# Designing a minibinder against the core-binding domain of a phage integrase

The target was the core-binding (CB) domain of the integrase from a Mycobacterium phage.

Target sequence: ITVEEYTKKWIAERDLAGGTKDLYSTHARKRIYPVLGDTPVAEMTPALVRAWWAGMGKQYPTARRHAYNVLRAVMNTAV

Starting binder, 80 residues: SEEEREKEKKRIVKETRKEMDKLKAKMKKKGVSDEKIERLELKIGLFEKMREDSPDVSIRELRSLSKHYLGKARRLLAAA

This is the structural model for those sequences.
């Protein structure tokens, strides 16, 4: 299963308000899937997360932090 | 030494880019979609940017990332 497939399932299955699900989906689509979405969950490493984080840059720190929080929450359930 | 470590980091990134470009050329010849090739290019571009922007990245991390990105490219080529 890829990060994109797992994240979509994770968001759909969470007991979250619809607005929160929409927000998580937007952060994932814009900032997670282009770089990490086609990576198998089993192949995720700290090095890959670090490369992804660095690649976003510092121009939009709030969006960067939100995207990281979504990825962290998703990956914590996959462990 | 610090100089040797930085030289090795630069070598890893340069060799990874060189090999990736060869694999992308083969992918185009075998009909791998432009979208898949572009996603690989996005990843390798970020890999290069990380080395430039993160002076504390380790040789081990760079080797791990190189292996991961080249492995993905080789699997796509094998599936074509």
């Amino acid at each position: 299963i890829t990060v994109e497939e797992y994240t979509k399932k994770w968001i759909a299955e969470r007991d979250l308000a619809g607005g929160t699900k929409d927000l998580y989906s937007t952060h994932a689509r814009k900032r997670i899937y282009p770089v990490l979405g086609d990576t198998p969950v089993a192949e995720m490493t700290p090095a890959l997360v670090r490369a992804w984080w660095a690649g976003m840059g510092k121009q939009y720190p709030t969006a960067r932090r939100h995207a990281y929080n979504v990825l962290r929450a998703v990956m914590n359930t996959a462990v | 030494s610090e100089e040797e470590r930085e030289k090795e980091k630069k070598r890893i990134v340069k060799e990874t880019r060189k090999e990736m470009d060869k694999l992308k050329a083969k992918m185009k010849k075998k009909g791998v979609s432009d979208e898949k090739i572009e996603r690989l290019e996005l990843k390798i571009g970020l890999f290069e940017k990380m080395r430039e922007d993160s002076p504390d990245v380790s040789i081990r991390e760079l080797r791990s990332l190189s292996k991961h990105y080249l492995g993905k490219a080789r699997r796509l080529l094998a599936a074509a």

The target's site combined a largely nonpolar helical surface (Pro34, Val35, Ala47, Leu48, Ala51, Ala54, Gly55) with charged Glu43 and Arg50 and a loop bearing Asp38 and Thr39. The binder faced it with its second and third helices and their connecting loop. All structures and outcomes here were computed, so they are plausible estimates rather than measurements.

## 1. Arg39→Tyr

Arg39→Tyr was predicted to bind more weakly than the start. Arg39, in the binder's second helix, had hydrogen-bonded to the backbone of target Tyr33. Losing that bond may have mattered, but the variant could not be placed reliably.

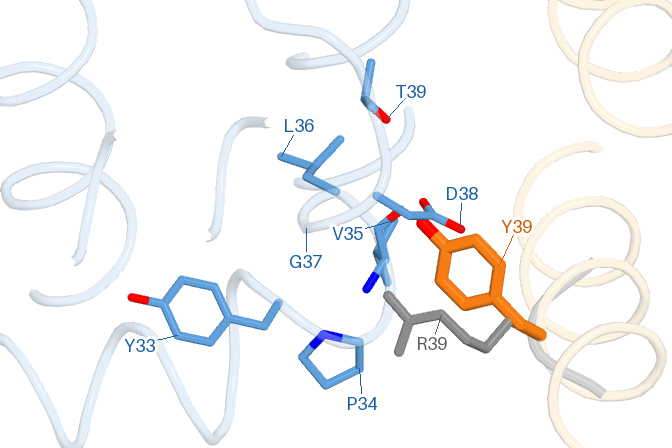
Arg39→Tyr overlaid on the earlier pose near target Tyr33 and Pro34, with the old side chain gray, the new orange and target residues blue. Only one of the repeated predictions is pictured each time, with dashes for its possible hydrogen bonds; the text goes by what most predictions agree on, which may be fewer bonds.

## 2. Leu65→Phe

Leu65→Phe was inferior to the start by the score. From the third helix, leucine had rested against target Ala47, Leu48 and Ala51. An aromatic ring was perhaps too bulky there, though no dependable pose emerged.

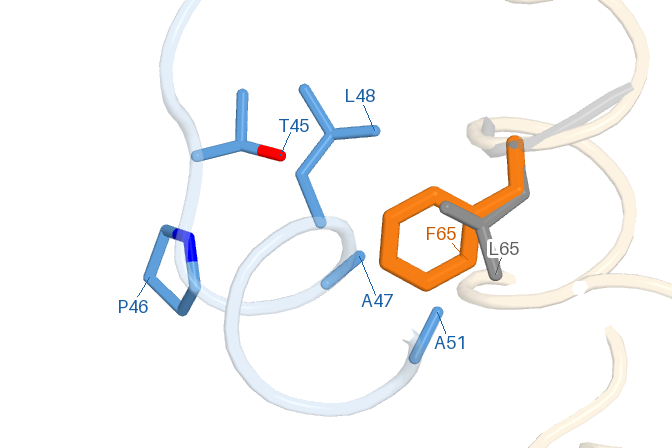
Leu65→Phe overlaid on the earlier pose near target Ala47, Leu48 and Ala51.

## 3. Arg39→His/Val57→Asp

Predicted binding weakened with Arg39→His/Val57→Asp. The pair replaced the arginine bonded to target Tyr33 and a loop valine that grazed target Arg50. The new contacts were uncertain, and neither mutation could be blamed alone.

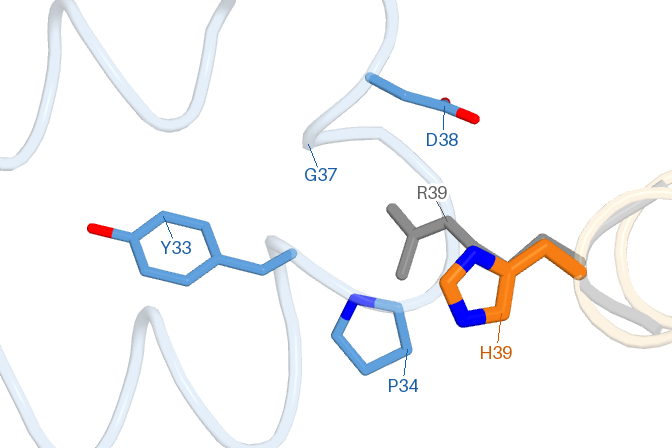
Arg39→His overlaid on the earlier pose near target Tyr33 and Pro34.

## 4. Arg39→Tyr/Lys72→His

By the score, Arg39→Tyr/Lys72→His was inferior to the start. Binder Lys72 had formed a salt bridge and a backbone hydrogen bond with target Asp38. No clear pose showed what histidine did, and the tyrosine had already been unfavorable alone.

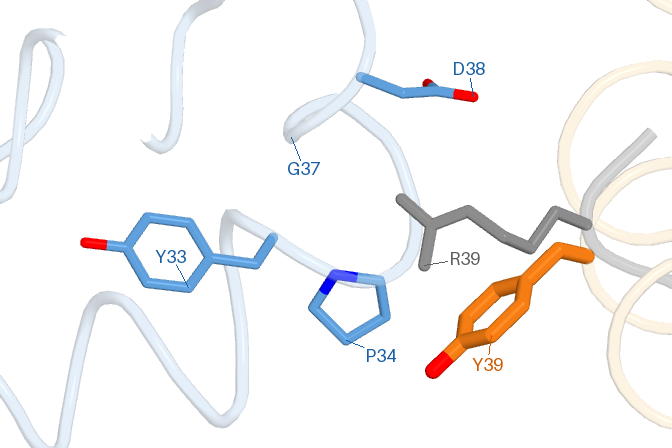
Arg39→Tyr beside target Tyr33, Pro34 and Asp38.

## 5. Arg39→Ala/Glu61→Phe/Lys72→Met/Arg75→Lys

Arg39→Ala/Glu61→Phe/Lys72→Met/Arg75→Lys was expected to bind more weakly. Binder Glu61, Lys72 and Arg75 had formed salt bridges with target Arg50, Asp38 and Glu43, respectively. Uncharged phenylalanine and methionine cannot make such bridges, a possible cost, but the binding geometry remained unresolved.

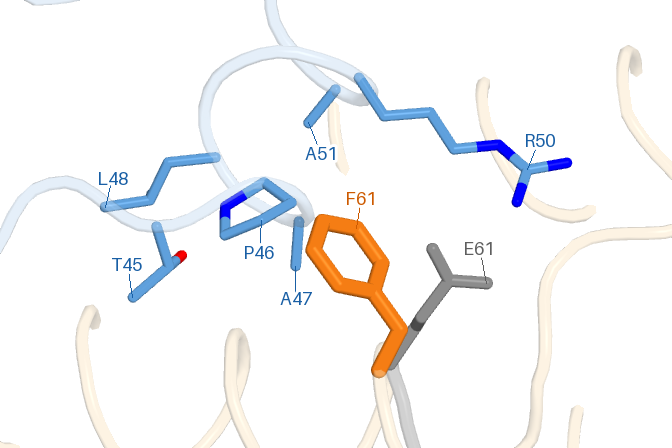
Glu61→Phe overlaid on the earlier pose near target Ala47 and Arg50.

## 6. Ser54→Asp

Ser54→Asp was comparable to the start by the score and was not kept. The loop serine had only brushed target Ala54. Aspartate formed a salt bridge with target Arg50 while binder Asp56 lost its own, so one charge pair apparently just replaced another.

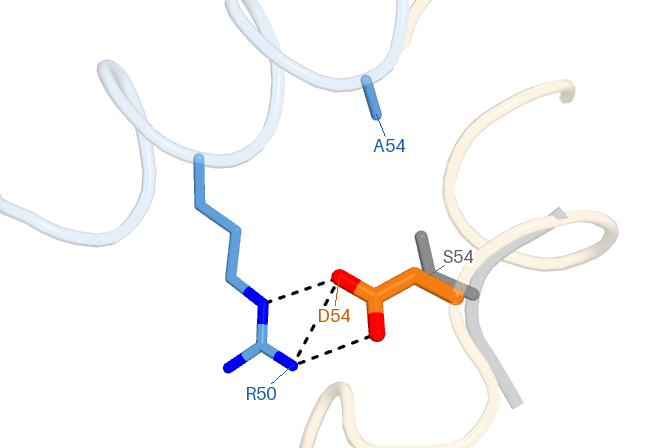
Ser54→Asp beside target Arg50 and Ala54.

## 7. Met50→Leu

Met50→Leu was predicted to bind far more tightly and became the best design so far. In the second helix, methionine had lain against target Ala51 and Ala54. Leucine kept the Ala51 contact, and binder Lys43 gained a hydrogen bond to the backbone of target Val35. The less flexible leucine may have seated the helix better, though these modest changes hardly explained so large a gain.

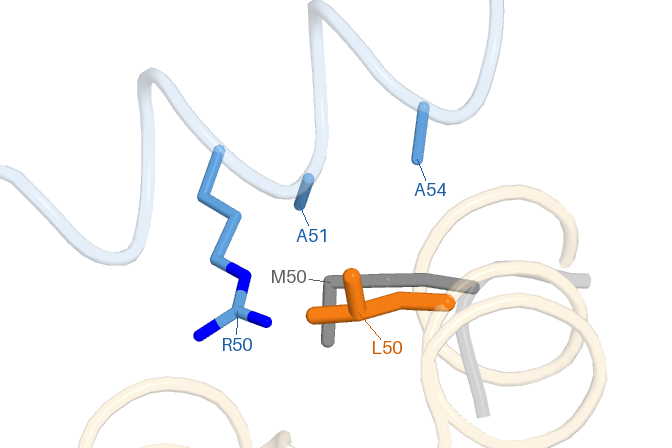
Met50→Leu beside target Arg50, Ala51 and Ala54.

## 8. Lys72→Ile

Lys72→Ile left predicted binding about unchanged and was not kept. Isoleucine still touched target Asp38 but lacked lysine's salt bridge and hydrogen bond. Binder Lys43 also lost its backbone bond, while binder His68 gained a hydrogen bond to target Thr39. Either these changes balanced, or the lysine had contributed little.

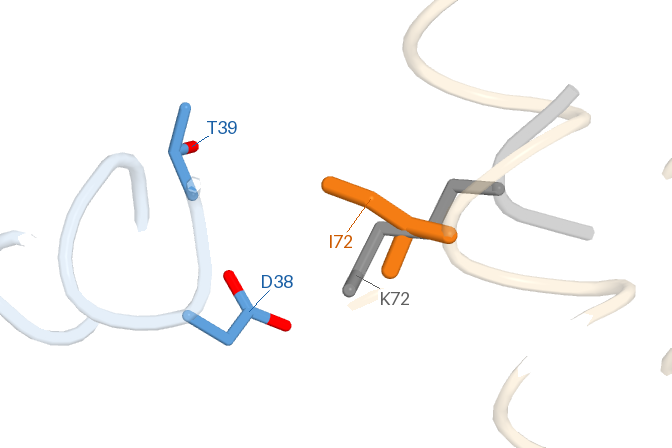
Lys72→Ile beside target Asp38 and Thr39.

## 9. Lys43→His/Leu46→Ser/Val57→Gln/Tyr69→Trp

Lys43→His/Leu46→Ser/Val57→Gln/Tyr69→Trp was far inferior by the score. Lysine had paired with target Asp38, leucine had covered target Val35 and Gly55, and valine and tyrosine had met target Arg50 and Leu48, respectively. With so much disturbed and no reliable pose, the cause could not be isolated.

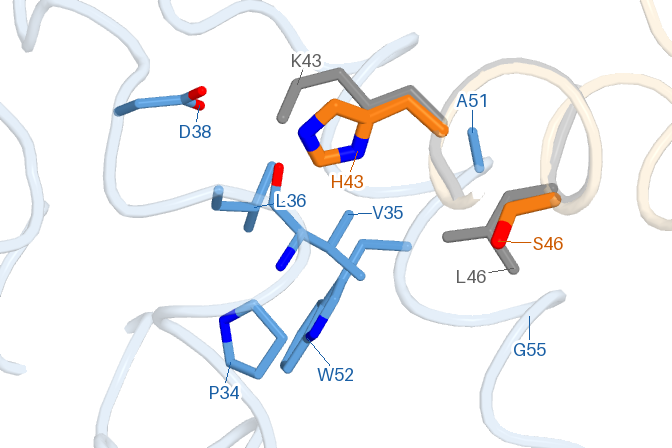
Lys43→His/Leu46→Ser overlaid on the earlier pose near target Val35, Asp38 and Gly55.

## 10. Leu46→Ala/Lys72→Ile

For Leu46→Ala/Lys72→Ile, much tighter binding was predicted, and both mutations were carried forward. Leucine had pressed against target Val35 and Gly55, whereas alanine only skimmed target Ala51, Ala54 and Gly55. Isoleucine scarcely reached target Asp38.

Along the second helix, binder Arg39, Lys43 and Lys49 gained packing against target Pro34, Val35 and Ala54, respectively, although other contacts with Val35 were lost. Because Lys72→Ile alone had been neutral, alanine probably drove the gain, perhaps by letting the helix settle closer.

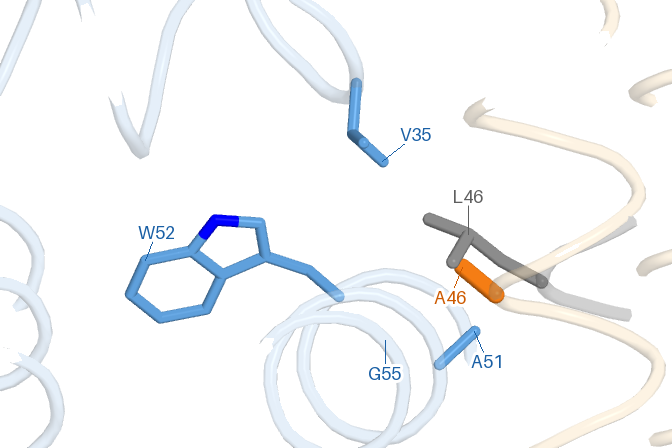
Leu46→Ala beside target Val35, Ala51 and Gly55.

## 11. Lys10→Glu/Arg39→Glu/Phe47→Ile/His68→Phe

Lys10→Glu/Arg39→Glu/Phe47→Ile/His68→Phe was superior by the score and became the best design so far. Histidine had contacted target Leu48, and the new phenylalanine also reached target Thr39 and Glu43. Binder Glu39 stayed against target Pro34, binder Ile47 grazed target Ala51, and binder position 10 made no lasting contact. Binder Ala46 and Lys49 gained packing against target Ala51 and Gly55, respectively. The broader ring plausibly helped, but no mutation was tested alone.

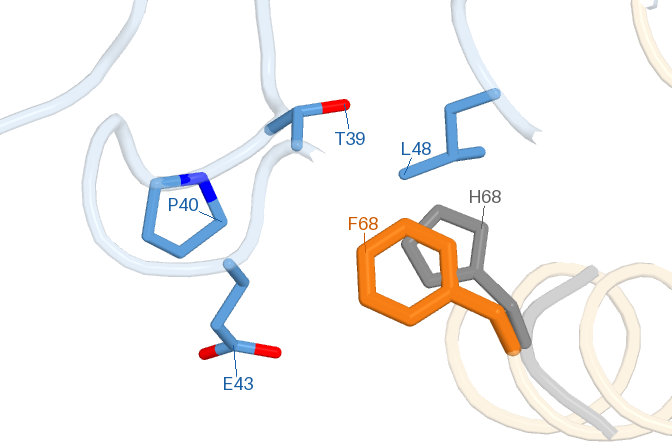
His68→Phe beside target Thr39, Glu43 and Leu48.

## 12. Leu42→Asn/Lys43→Val/Leu50→Met/Asp56→Glu

Leu42→Asn/Lys43→Val/Leu50→Met/Asp56→Glu was predicted to bind far more weakly. Valine could not reproduce lysine's salt bridge to target Asp38, and methionine replaced the favorable leucine lying against target Arg50, Ala51 and Ala54. Both were plausible causes, but no trustworthy pose was available to check them.

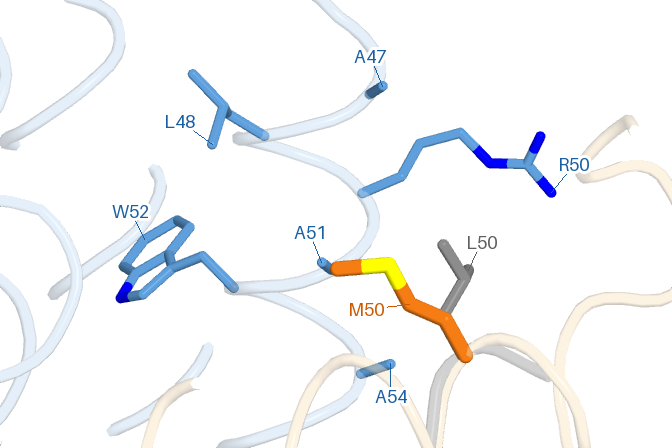
Leu50→Met overlaid on the earlier pose near target Arg50, Ala51 and Ala54.

## 13. Ala46→Leu

Ala46→Leu was far inferior by the score to the best design so far. Alanine had sat against target Ala51, while leucine also reached target Val35, Leu48 and Trp52. However, the binder shifted, and its Lys43, Lys49 and Leu50 lost packing against target Val35, Gly55 and Arg50, respectively. The larger side chain apparently gained contacts at its neighbors' expense.

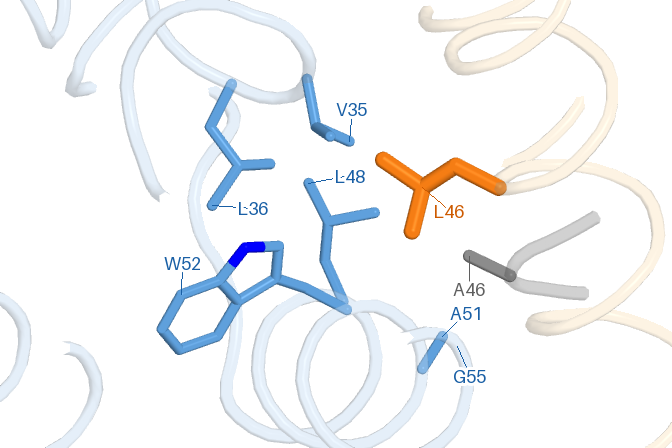
Ala46→Leu beside target Val35, Leu48, Ala51 and Trp52.

## 14. Ala46→Leu/Tyr69→Ser

Modelled binding was much weaker with Ala46→Leu/Tyr69→Ser. Small, polar serine was unlikely to replace tyrosine's contact with target Leu48. Yet the placement was uncertain, and leucine alone had already caused a large drop, so serine's share was unknown.

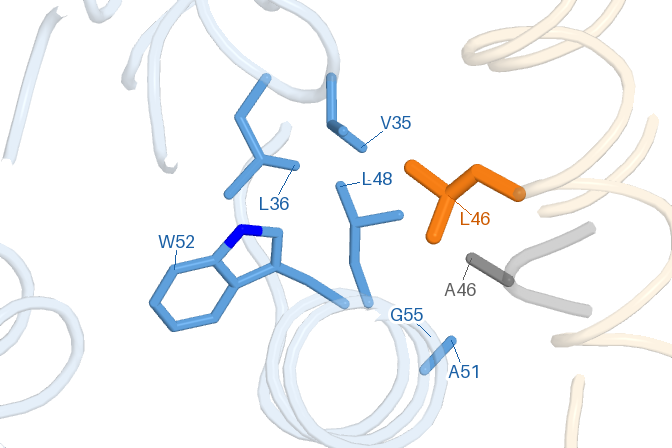
Ala46→Leu near target Val35, Ala51 and Gly55.

## 15. Ala46→Val/Glu61→Trp

Ala46→Val/Glu61→Trp proved greatly inferior by the score. Branched valine may have crowded target Ala51, while tryptophan could not keep glutamate's salt bridge to target Arg50. Without a dependable pose, both explanations remained tentative.

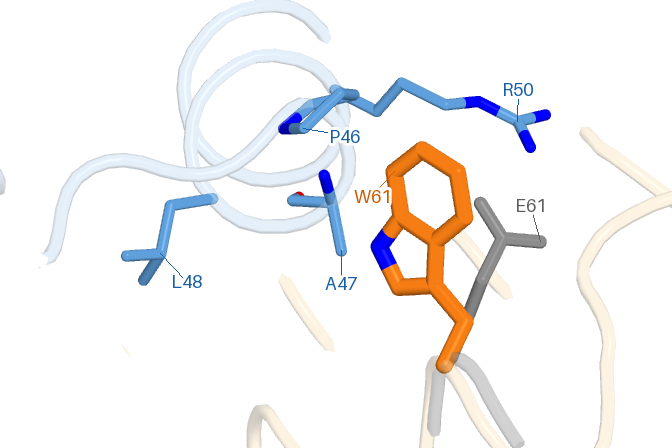
Glu61→Trp overlaid on the earlier pose near target Ala47 and Arg50.

## 16. Asp56→Trp/Phe68→Asn

Asp56→Trp/Phe68→Asn was expected to bind far more weakly. Tryptophan gave up the salt bridge to target Arg50 and found no stable partner. Asparagine retained target Leu48 but no longer reached target Thr39 or Glu43. Either loss could have contributed, and new contacts elsewhere evidently did not compensate.

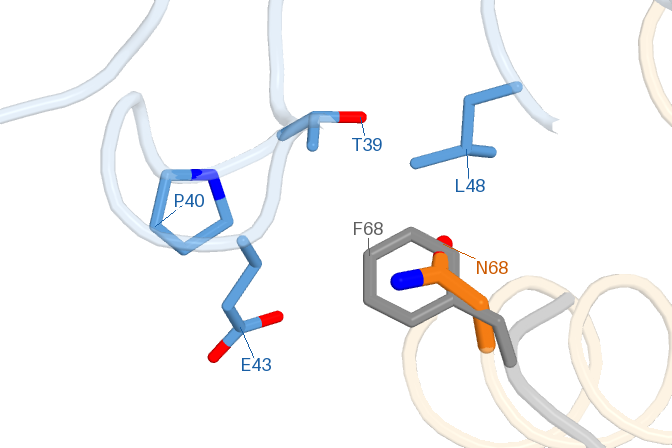
Phe68→Asn beside target Thr39, Glu43 and Leu48.

## 17. Lys49→Gly

Weaker binding was predicted for Lys49→Gly. Lysine had lain across target Ala54 and Gly55, whereas glycine hardly reached Ala54. Lost packing was a likely cause, and glycine may also have destabilized the binder's helix.

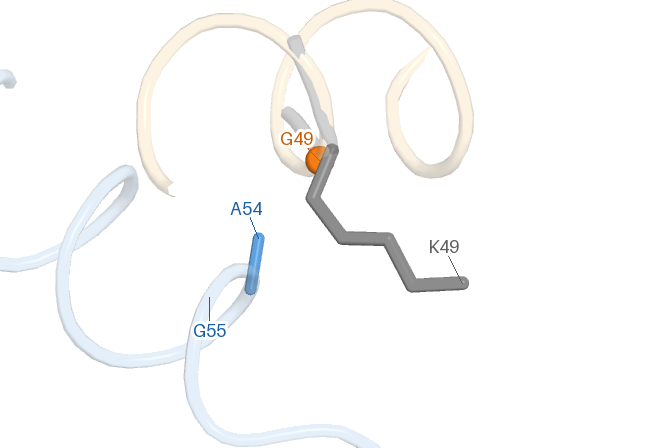
Lys49→Gly beside target Ala54 and Gly55.

## 18. Glu39→Ile/Lys43→Phe/Lys49→Ile/Glu61→Met

By the score, Glu39→Ile/Lys43→Phe/Lys49→Ile/Glu61→Met was far inferior. Nonpolar side chains replaced charged ones that had both packed against the target and supplied salt bridges to its Asp38 and Arg50. Removing those charges may have hurt, but the new contacts could not be established.

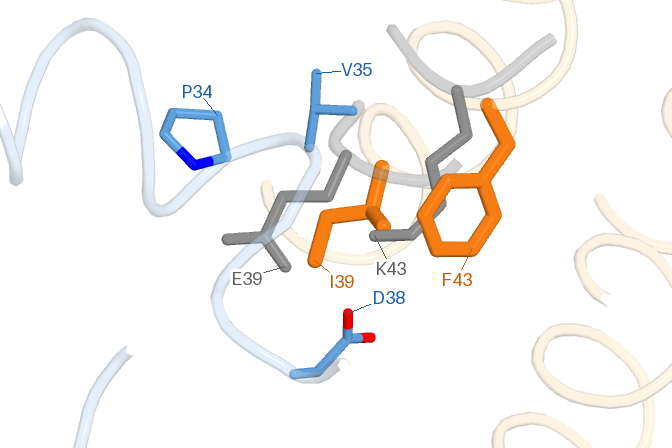
Glu39→Ile/Lys43→Phe overlaid on the earlier pose near target Pro34, Val35 and Asp38.

## 19. Val57→Tyr

Val57→Tyr was predicted to bind more weakly. Valine had lightly touched target Arg50, while tyrosine made no persistent contact. Neighboring binder Asp56 lost its salt bridge to that arginine, suggesting that the ring disturbed the loop.

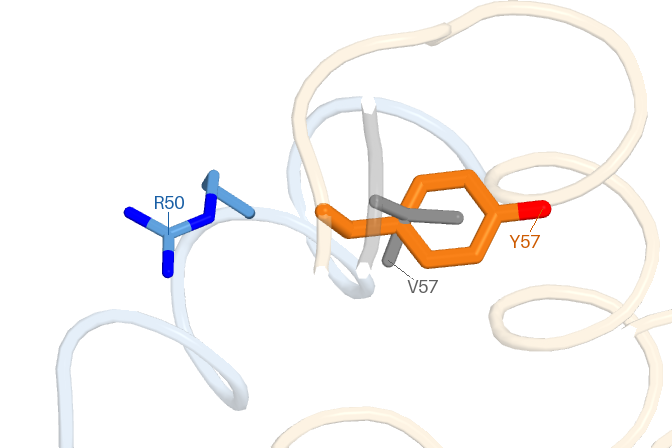
Val57→Tyr beside target Arg50.

## The best design

Variant 11 was the best overall, with a confidently predicted interface, and was far superior to the start by the score. It carried Lys10→Glu/Arg39→Glu/Leu46→Ala/Phe47→Ile/Met50→Leu/His68→Phe/Lys72→Ile.

Final sequence: SEEEREKEKERIVKETRKEMDKLKAKMKKKGVSDEKIEELELKIGAIEKLREDSPDVSIRELRSLSKFYLGIARRLLAAA

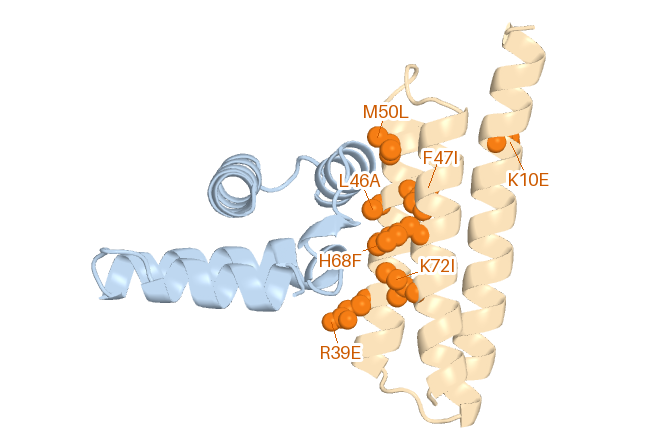
The final complex, with the target pale blue, the binder pale orange and side chains differing from the start as orange spheres.

## What this target wants from a binder

The predictions most clearly favored a small alanine at binder position 46 and leucine at 50, both against target Ala51. They also favored binder Lys49 across target Ala54 and Gly55, and binder Leu65 against target Ala47, Leu48 and Ala51. The binder's aromatic Phe68 and Tyr69 completed the packing around target Leu48, though they were tested only in combinations.

Around this nonpolar center, the favored design paired binder Lys43 with target Asp38, and acidic binder Asp56 and Glu61 with target Arg50. The salt bridge from binder position 72 appeared dispensable.

Within the binder, the predictions argued against leucine at 46, methionine at 50, glycine at 49, tyrosine at 39 or 57, phenylalanine at 65, and combinations that removed the charges at 43, 56 or 61.